The binder covers a surface of bacterial small ribosomal subunit protein bS16 made up of strands, loops and one face of a helix, where exposed nonpolar side chains lie among charged ones. It is a 94-residue minibinder that meets this surface with its second and third helices.

Target sequence: MAVRIRMMRMGRKNRPFYRIGAFDAHEERDGMSIENLGTYDPMESNNEKQVTLKRERVDYWLSVGAKPTETVASIFKKLGIAFKK

Starting binder sequence: SLAEKEAEEIVREVLEDVKKYLRKLAKGEINPVEALVRVAREFRRRMRRYPVKDEDLEIFEEAKNRLAEKVEIGHKAIESPDYDEEKLFAELDQ

A model of the two together, with the target as the first chain:
């Protein structure tokens, strides 16, 4: 079972907003997440509020071998979250 | 709304799957990742019954997330030395 940590666009027209989640790699296109892990708000001016994460759940999925996408990995690096590529 | 009623119907149905998978987890027959994946699959399968509009996807995603949280609650409860299946399942029904 391959799990990726990736973003999914939330469905609002004029307010881009993303969920960060754990996804089954076989279902990653347009499918629902296995678990919601946080949010990314590109419109947020306060860098400390741009990203919310359930850190304990993120760490759990990383510990069981989930791999972040490049975009999520970039966020993890900025936040000091260790992960394996 | 109709989407909210449809999503709640799926939650009620998949909650029985949550209980089934938590029993297997407690017996060591599956691990927590398997429980989470199977519950999400059950939700997606039932969601196909409905012509879900793009504007309503968030309603269904939030409902699915509530089921994932119930799996997490159950997993934590199973690890407790005081684990009581009947008490857990009564809590999950709320």
């Amino acid at each position: 079972m391959a799990v990726r940590i990736r973003m999914m666009r939330m469905g609002r027209k004029n307010r881009p907003f993303y969920r960060i989640g754990a996804f089954d790699a076989h279902e990653e296109r347009d499918g629902m997440s296995i678990e919601n892990l946080g949010t990314y708000d590109p419109m947020e001016s306060n860098n400390e509020k741009q990203v919310t994460l359930k850190r304990e759940r993120v760490d759990y999925w990383l510990s069981v071998g989930a791999k972040p996408t490049e975009t999520v990995a970039s966020i993890f690096k900025k936040l000091g979250i260790a992960f394996k590529k | 709304s109709l989407a909210e009623k449809e999503a709640e119907e799926i939650v009620r149905e998949v909650l029985e799957d949550v209980k089934k998978y938590l029993r297997k987890l407690a017996k060591g027959e599956i691990n927590p990742v398997e429980a989470l994946v199977r519950v999400a699959r059950e939700f997606r399968r039932r969601m196909r019954r409905y012509p879900v509009k793009d504007e309503d996807l968030e309603i269904f995603e939030e409902a699915k997330n509530r089921l994932a949280e119930k799996v997490e609650i159950g997993h934590k409860a199973i690890e407790s030395p005081d684990y009581d299946e009947e008490k857990l399942f009564a809590e999950l029904d709320q």

All structures and changes in binding described here are computed, not measured. Each step mutates the working design, meaning the best binder so far, and is judged against it.

## Step 1: F60, K64, E72

Problem: In binder helix 3, F60 grazes target M32, K64 rests on M32 and hydrogen-bonds to target S33 and N36, and E72 forms a salt bridge with target R57. What follows from F60→S, K64→F and E72→Q?

Solution: The set is predicted to be very damaging, and no reliable pose emerges. Losing hydrogen bonds and a charge pair together may be responsible, though no single mutation can be blamed.

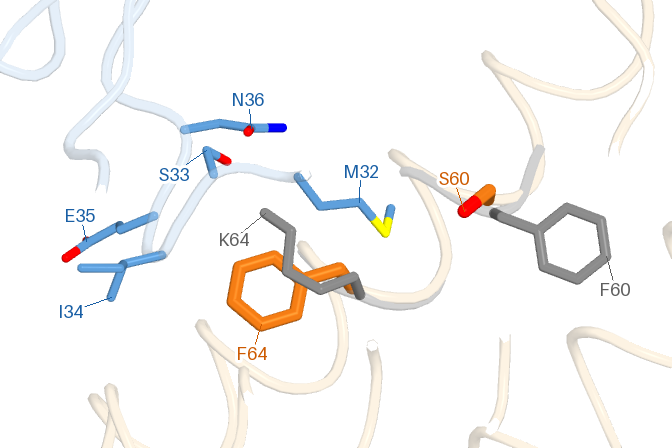
K64→F and F60→S are overlaid on the earlier pose beside target M32 to N36, with old side chains gray, new ones orange and target residues blue. Throughout, dashed lines are the polar contacts of just the one model drawn; the text follows the consensus of the predictions, so the two can differ.

## Step 2: E58

Problem: Binder E58, in helix 3, touches target M10 and pairs with target R19. Does E58→D matter?

Solution: It is predicted to be harmless, with no gain, so it is not kept. The shorter aspartate loses M10 but retains the salt bridge, suggesting that charge counts for more than reach.

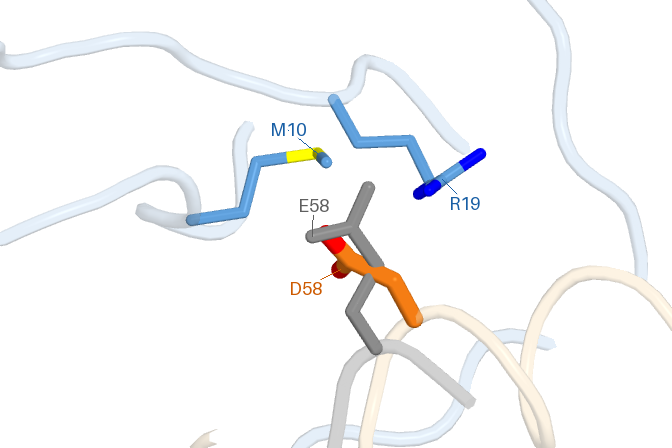
E58→D is shown with target M10 and R19.

## Step 3: L36, R41, K64

Problem: In binder helix 2, L36 leans on target W61 and R41 pairs with target D24, while helix 3's K64 hydrogen-bonds to target S33 and N36. How do L36→R, R41→Y and K64→T fare?

Solution: By the model, this variant is less likely to bind, and its placement is uncertain. Plausible costs include a charge in a nonpolar contact, a missing salt bridge and threonine's short reach.

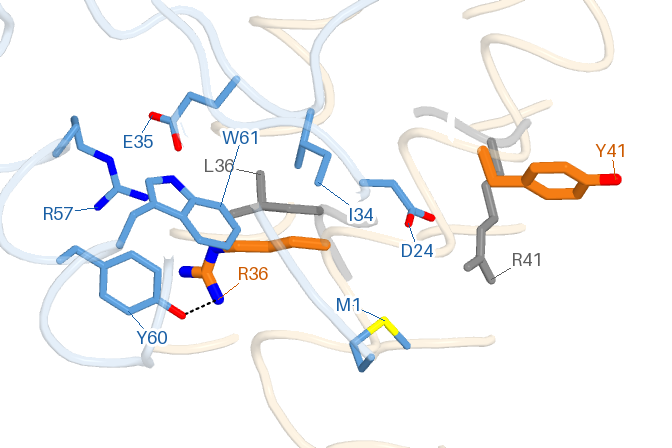
L36→R and R41→Y appear near target D24, I34, Y60 and W61.

## Step 4: E58

Problem: What if E58→Y puts an aromatic ring where the binder's glutamate meets target M10 and R19?

Solution: The mutation is predicted to diminish binding and yields no dependable pose. Since aspartate is tolerated, the likely cost is the lost negative charge opposite R19, though bulk may contribute.

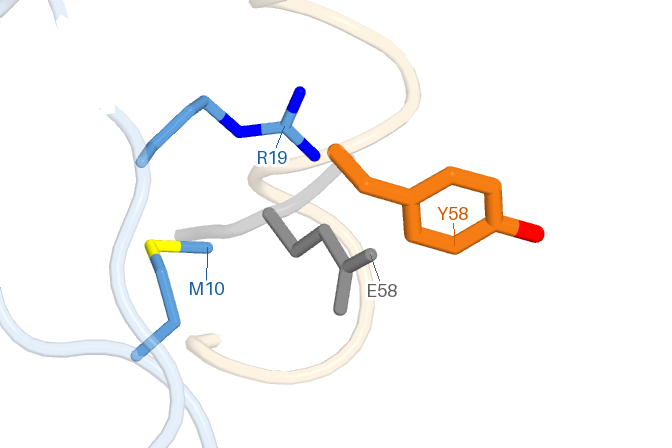
E58→Y is drawn beside target M10 and R19.

## Step 5: L36, V37, A68

Problem: Binder L36 contacts target W61, its neighbor V37 contacts target M1 and I34, and helix 3's A68 just brushes I34. What comes of enlarging all three through L36→W, V37→M and A68→L?

Solution: The result is far less likely to bind, by the model. No clear pose is found, so crowding around target I34 and W61 is only a possible explanation.

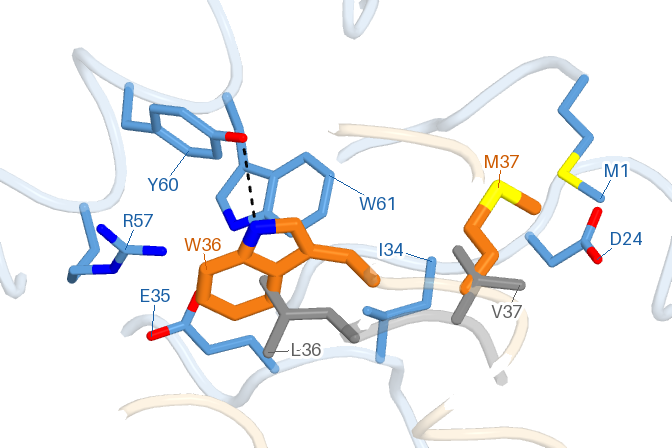
L36→W and V37→M are shown with target M1, I34, Y60 and W61.

## Step 6: R44, E58, K64

Problem: Binder R44, in helix 2, touches target E27 and hydrogen-bonds to the backbone of target M32. Binder E58 pairs with target R19, and binder K64 bonds to target S33 and N36. What do R44→L, E58→D and K64→L do?

Solution: Together they are predicted to be very harmful, leaving the pose unresolved. E58→D is tolerated alone, so suspicion falls on the leucines, whose side chains cannot form hydrogen bonds.

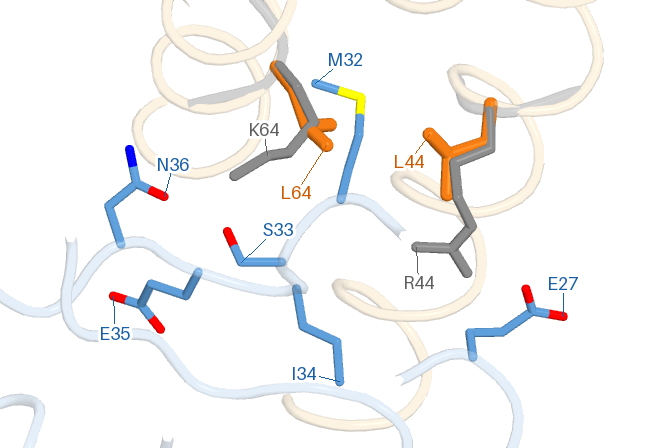
K64→L and R44→L are overlaid on the earlier pose near target E27, M32, S33 and N36.

## Step 7: L36, V37, R44

Problem: Along binder helix 2, L36 meets target W61, V37 meets target M1 and I34, and R44 meets target E27 and M32. How does the binder respond to L36→I, V37→T and R44→L?

Solution: Predicted binding is sharply diminished, and the binder cannot be placed reliably. R44→L recurs from step 6, but altered branching at 36 or a hydroxyl at 37 could also disturb packing.

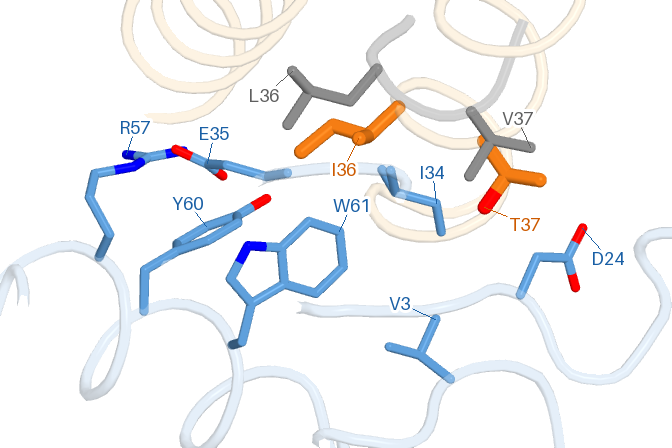
L36→I and V37→T appear with target V3, I34, Y60 and W61.

## Step 8: R44, E62, N65

Problem: Binder R44 bonds to the backbone of target M32, while in helix 3, E62 pairs with target R19 and N65 touches target N36. What is the effect of R44→A, E62→Q and N65→W?

Solution: The model finds the trio highly damaging and gives no trustworthy pose. Removing two charged contacts while adding a large ring offers several possible causes that cannot be separated.

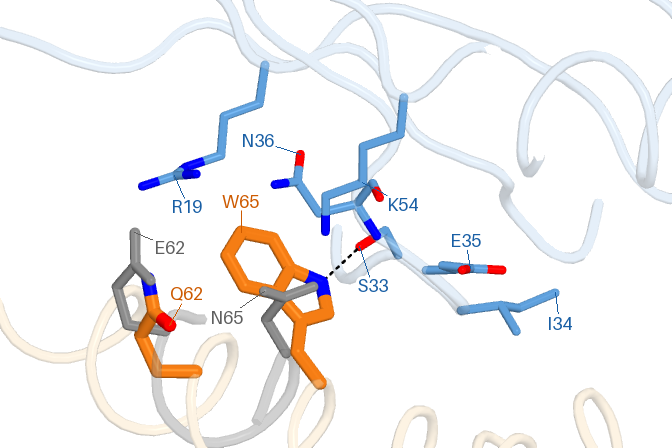
N65→W and E62→Q are drawn near target R19, N36 and K54.

## Step 9: K64

Problem: Binder K64 lies against target M32 and hydrogen-bonds to target S33 and N36. What happens with K64→Q alone?

Solution: It is predicted to boost binding greatly and enters the working design. Glutamine touches target M32 and I34 and bonds to the backbone of S33 and I34. Its amide both donates and accepts hydrogen bonds, which probably suits exposed backbone. Helix 2's contacts shift too: binder V33 leaves target Y60, W61 and V64 for target V3, while binder P32 gains target V64 and binder E34 gains target M1.

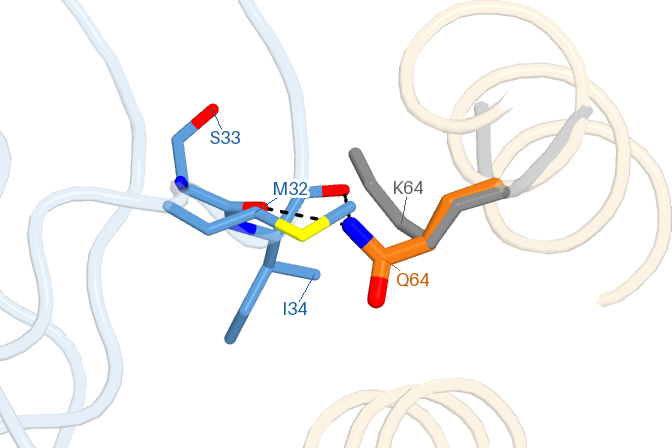
K64→Q is shown with target M32, S33 and I34, the old binder overlaid on the new pose.

## Step 10: N65

Problem: Binder N65 now touches target E35 and bonds to the backbone of target N36. What does lengthening it through N65→Q do?

Solution: This small change is predicted to be very harmful. The backbone bond survives, but the E35 contact goes, as does binder E69's contact with target R57. The longer amide may fit awkwardly, though the contacts do not explain so large an effect.

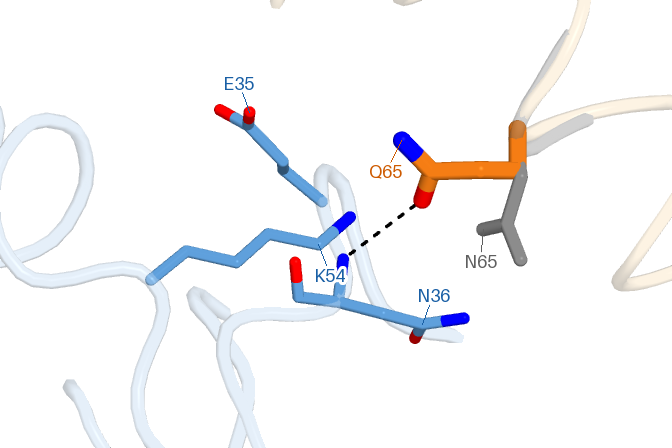
N65→Q is shown with target E35, N36 and K54, the old binder overlaid on the new pose.

## Step 11: F43, E69, E72

Problem: Binder F43, in helix 2, skims target M32. In helix 3, E69 touches target R57 near the like-charged target E35, and E72 pairs with R57 and touches target Y60. How do F43→W, E69→T and E72→K turn out?

Solution: Binding becomes much less likely, by the model, with no settled pose. The larger ring or the combined changes around R57 could be responsible, but the cause stays open.

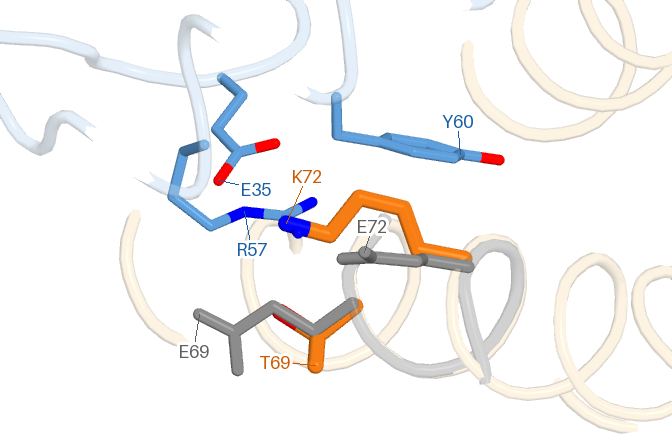
E72→K and E69→T are overlaid on the earlier pose beside target E35, R57 and Y60.

## Step 12: N65

Problem: What does N65→Y do where the binder's asparagine meets target E35 and the N36 backbone?

Solution: It is predicted to be tolerated, without advantage, and N65 stays. Tyrosine hydrogen-bonds to target S33 and lies across I34, E35 and N36. This may offset the loss of the backbone bond and of two contacts, binder Q64 with target I34 and binder E69 with target R57.

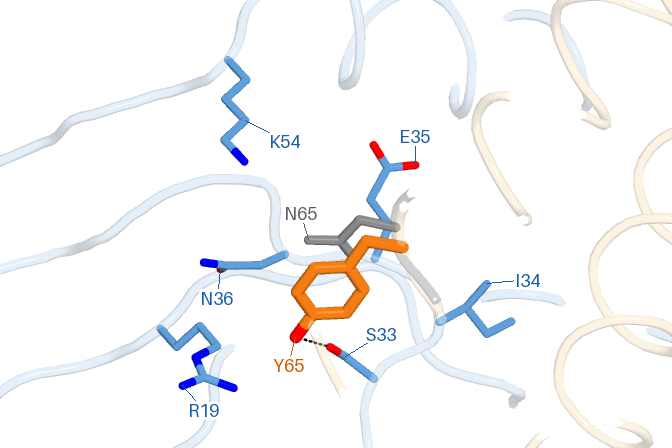
N65→Y appears beside target S33, I34, E35 and N36.

## Step 13: Q64

Problem: Binder Q64 touches target M32 and I34 and bonds to the backbone of S33 and I34. How does Q64→L compare?

Solution: The swap is predicted to be harmful. Leucine keeps both packing contacts but neither hydrogen bond. Although binder E61 picks up bonds to target S33, packing alone seems insufficient at position 64.

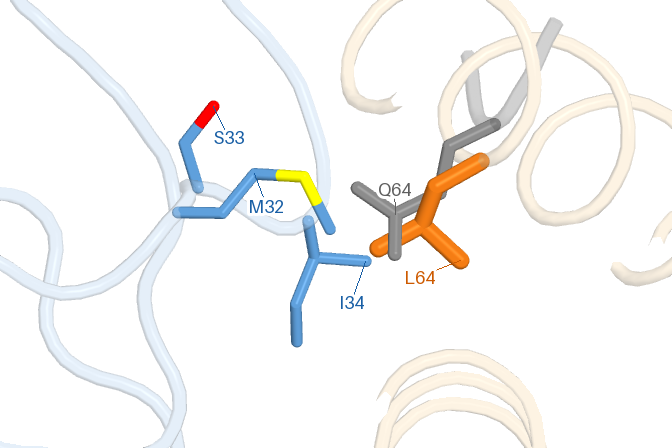
Q64→L is drawn with target M32, S33 and I34.

## Step 14: V33

Problem: Binder V33, early in helix 2, touches only target V3. What does V33→L change?

Solution: It is predicted to be helpful and joins the working design. Leucine retains V3 and also reaches target W61, so its extra carbon probably fills out this nonpolar patch.

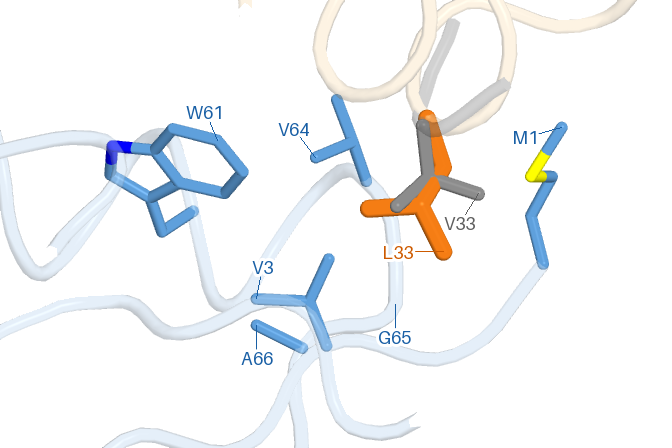
V33→L is shown among target M1, V3, W61 and V64.

## Step 15: A68, E69, E72

Problem: Binder A68 lightly contacts target E35 and R57, binder E69 rests on R57, and binder E72 pairs with R57 beside target Y60. What results from A68→L, E69→R and E72→K?

Solution: By the model, the variant is about as likely to bind, and it is not adopted. The leucine reaches target I34, and both new positive side chains pair with target E56, though they sit near the positive R57. That repulsion, plus contacts lost by binder Q64 and N65, may cancel the gains.

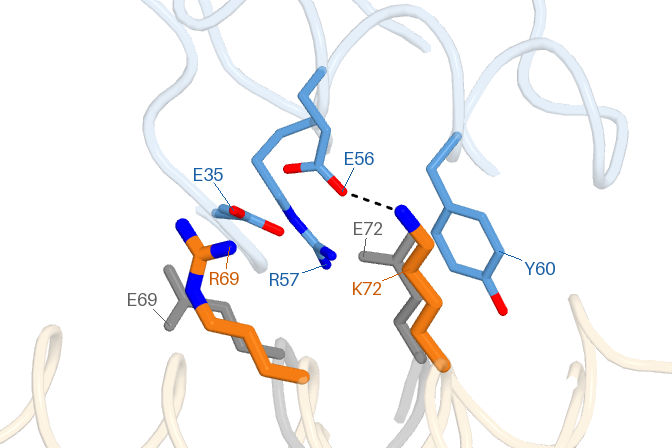
E72→K and E69→R appear with target E35, E56, R57 and Y60.

## Step 16: E58, E61, Q64

Problem: In binder helix 3, E58 now hardly reaches target R19, E61 pairs with R19 and contacts target M32 and N36, and Q64 contacts target M32, I34 and the S33 backbone. What about E58→D, E61→Q and Q64→K?

Solution: The combination is predicted to be advantageous, and all three mutations carry forward. Binder D58 takes over the R19 salt bridge, Q61 bonds to the side chain and backbone of target S33, and K64 keeps M32 and the S33 backbone. Binder R44 gains target E28 and D30, and binder L57 gains M32. Lysine trails glutamine in step 9, so its value probably depends on its neighbors, and no mutation earns the credit alone.

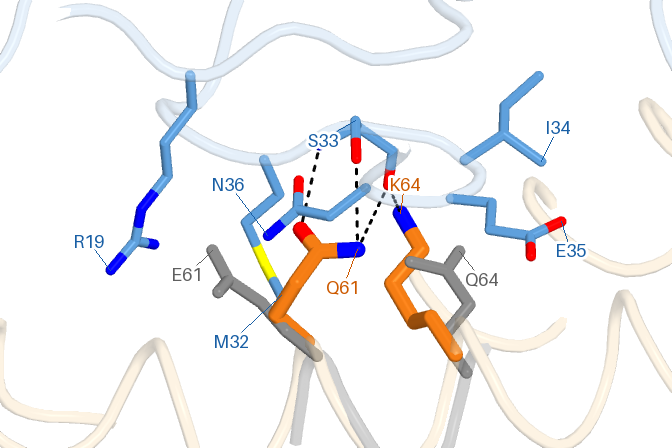
E61→Q and Q64→K are drawn near target R19, M32, S33 and N36.

## Step 17: Q61

Problem: Binder Q61 lies against target M32 and N36 and hydrogen-bonds to target S33. Where does Q61→Y lead?

Solution: It is predicted to diminish binding. Tyrosine preserves the packing and the bond to S33's backbone, but not the bond to its side chain, and binder R44 loses target E28 and D30. The ring may unsettle the fit along this loop.

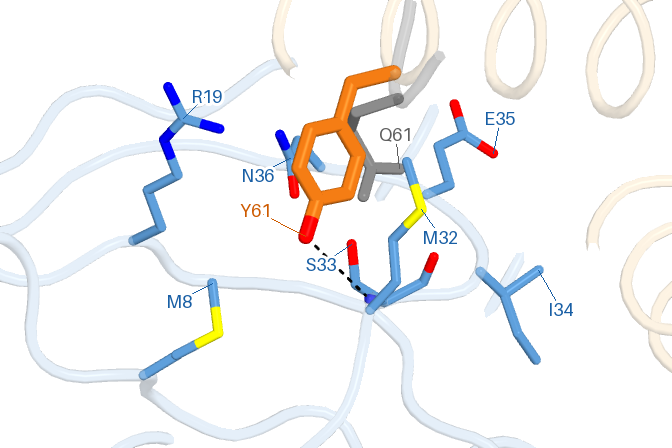
Q61→Y is shown with target M8, R19, M32, S33 and N36.

## Step 18: L36, Q61, A68

Problem: Binder L36 sits against target Y60 and W61, binder Q61 bonds to target S33, and binder A68 touches target E35. How do L36→W, Q61→N and A68→G perform?

Solution: They are predicted to be severely damaging, and no firm pose results. Tryptophan may crowd the target's rings, asparagine may fall short of S33, and glycine may loosen the helix.

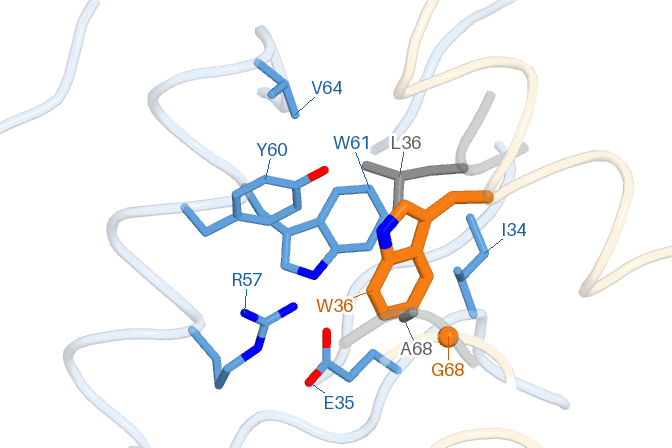
L36→W and A68→G appear near target E35, Y60 and W61.

## Step 19: A40, E69, E72

Problem: Binder A40, in helix 2, touches target I34, while binder E69 and E72 meet target R57, the latter through a salt bridge. What do A40→L, E69→D and E72→L bring?

Solution: The variant is far less likely to bind, by the model. Binder L40 adds target W61, but D69 scarcely reaches R57 and L72 keeps only target Y60. Binder R44 and L57 also lose loop contacts. The missing salt bridge, or extra bulk wedging the partners apart, may be the cause.

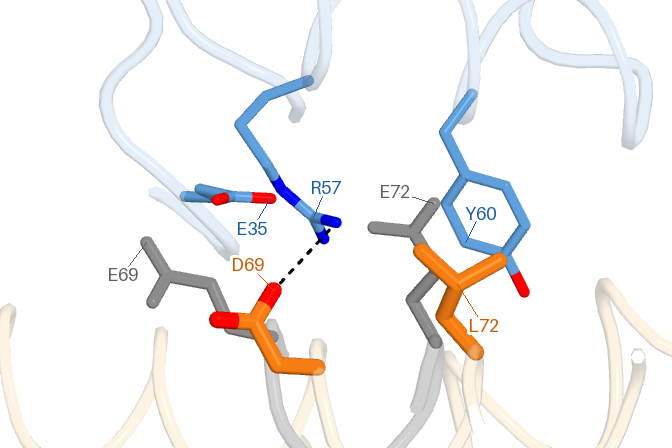
E72→L and E69→D are drawn with target E35, R57 and Y60.

## What the target wants

The best design is that of step 16, carrying V33→L, E58→D and E61→Q, with lysine back at 64. Its modelled interface is confident, and it is predicted to be far more likely to bind than the start.

Final binder sequence: SLAEKEAEEIVREVLEDVKKYLRKLAKGEINPLEALVRVAREFRRRMRRYPVKDEDLDIFQEAKNRLAEKVEIGHKAIESPDYDEEKLFAELDQ

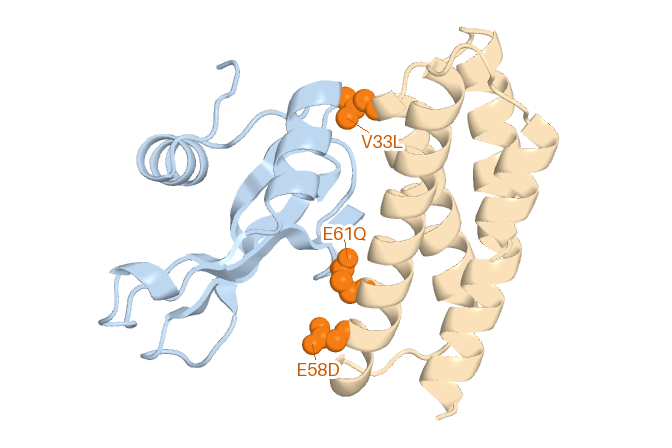
The final complex is shown with the target pale blue, the binder pale orange and side chains that differ from the start as orange spheres.

On binder helix 2, the predictions favor moderately sized nonpolar side chains, with L33, L36 and V37 covering target M1, V3, Y60, W61 and V64, and a small A40 against target I34. Binder R41 and R44 supply positive charge for target D24, E27 and D30. Only leucine at 33 is tested singly, so the other preferences are less certain.

On helix 3, they favor an acid at 58 facing target R19, and hydrogen-bonding side chains along target M32 to N36: glutamine at 61 with lysine at 64, or glutamine at 64 when 61 is glutamate. Position 65 takes asparagine or tyrosine. Position 72 appears to suit a charged side chain paired with target R57 or E56.

The predictions argue against tyrosine at binder 58 or 61, leucine at 64 and glutamine at 65. Every combination that replaces binder L36 or R44 is also predicted to be harmful, so both are best retained.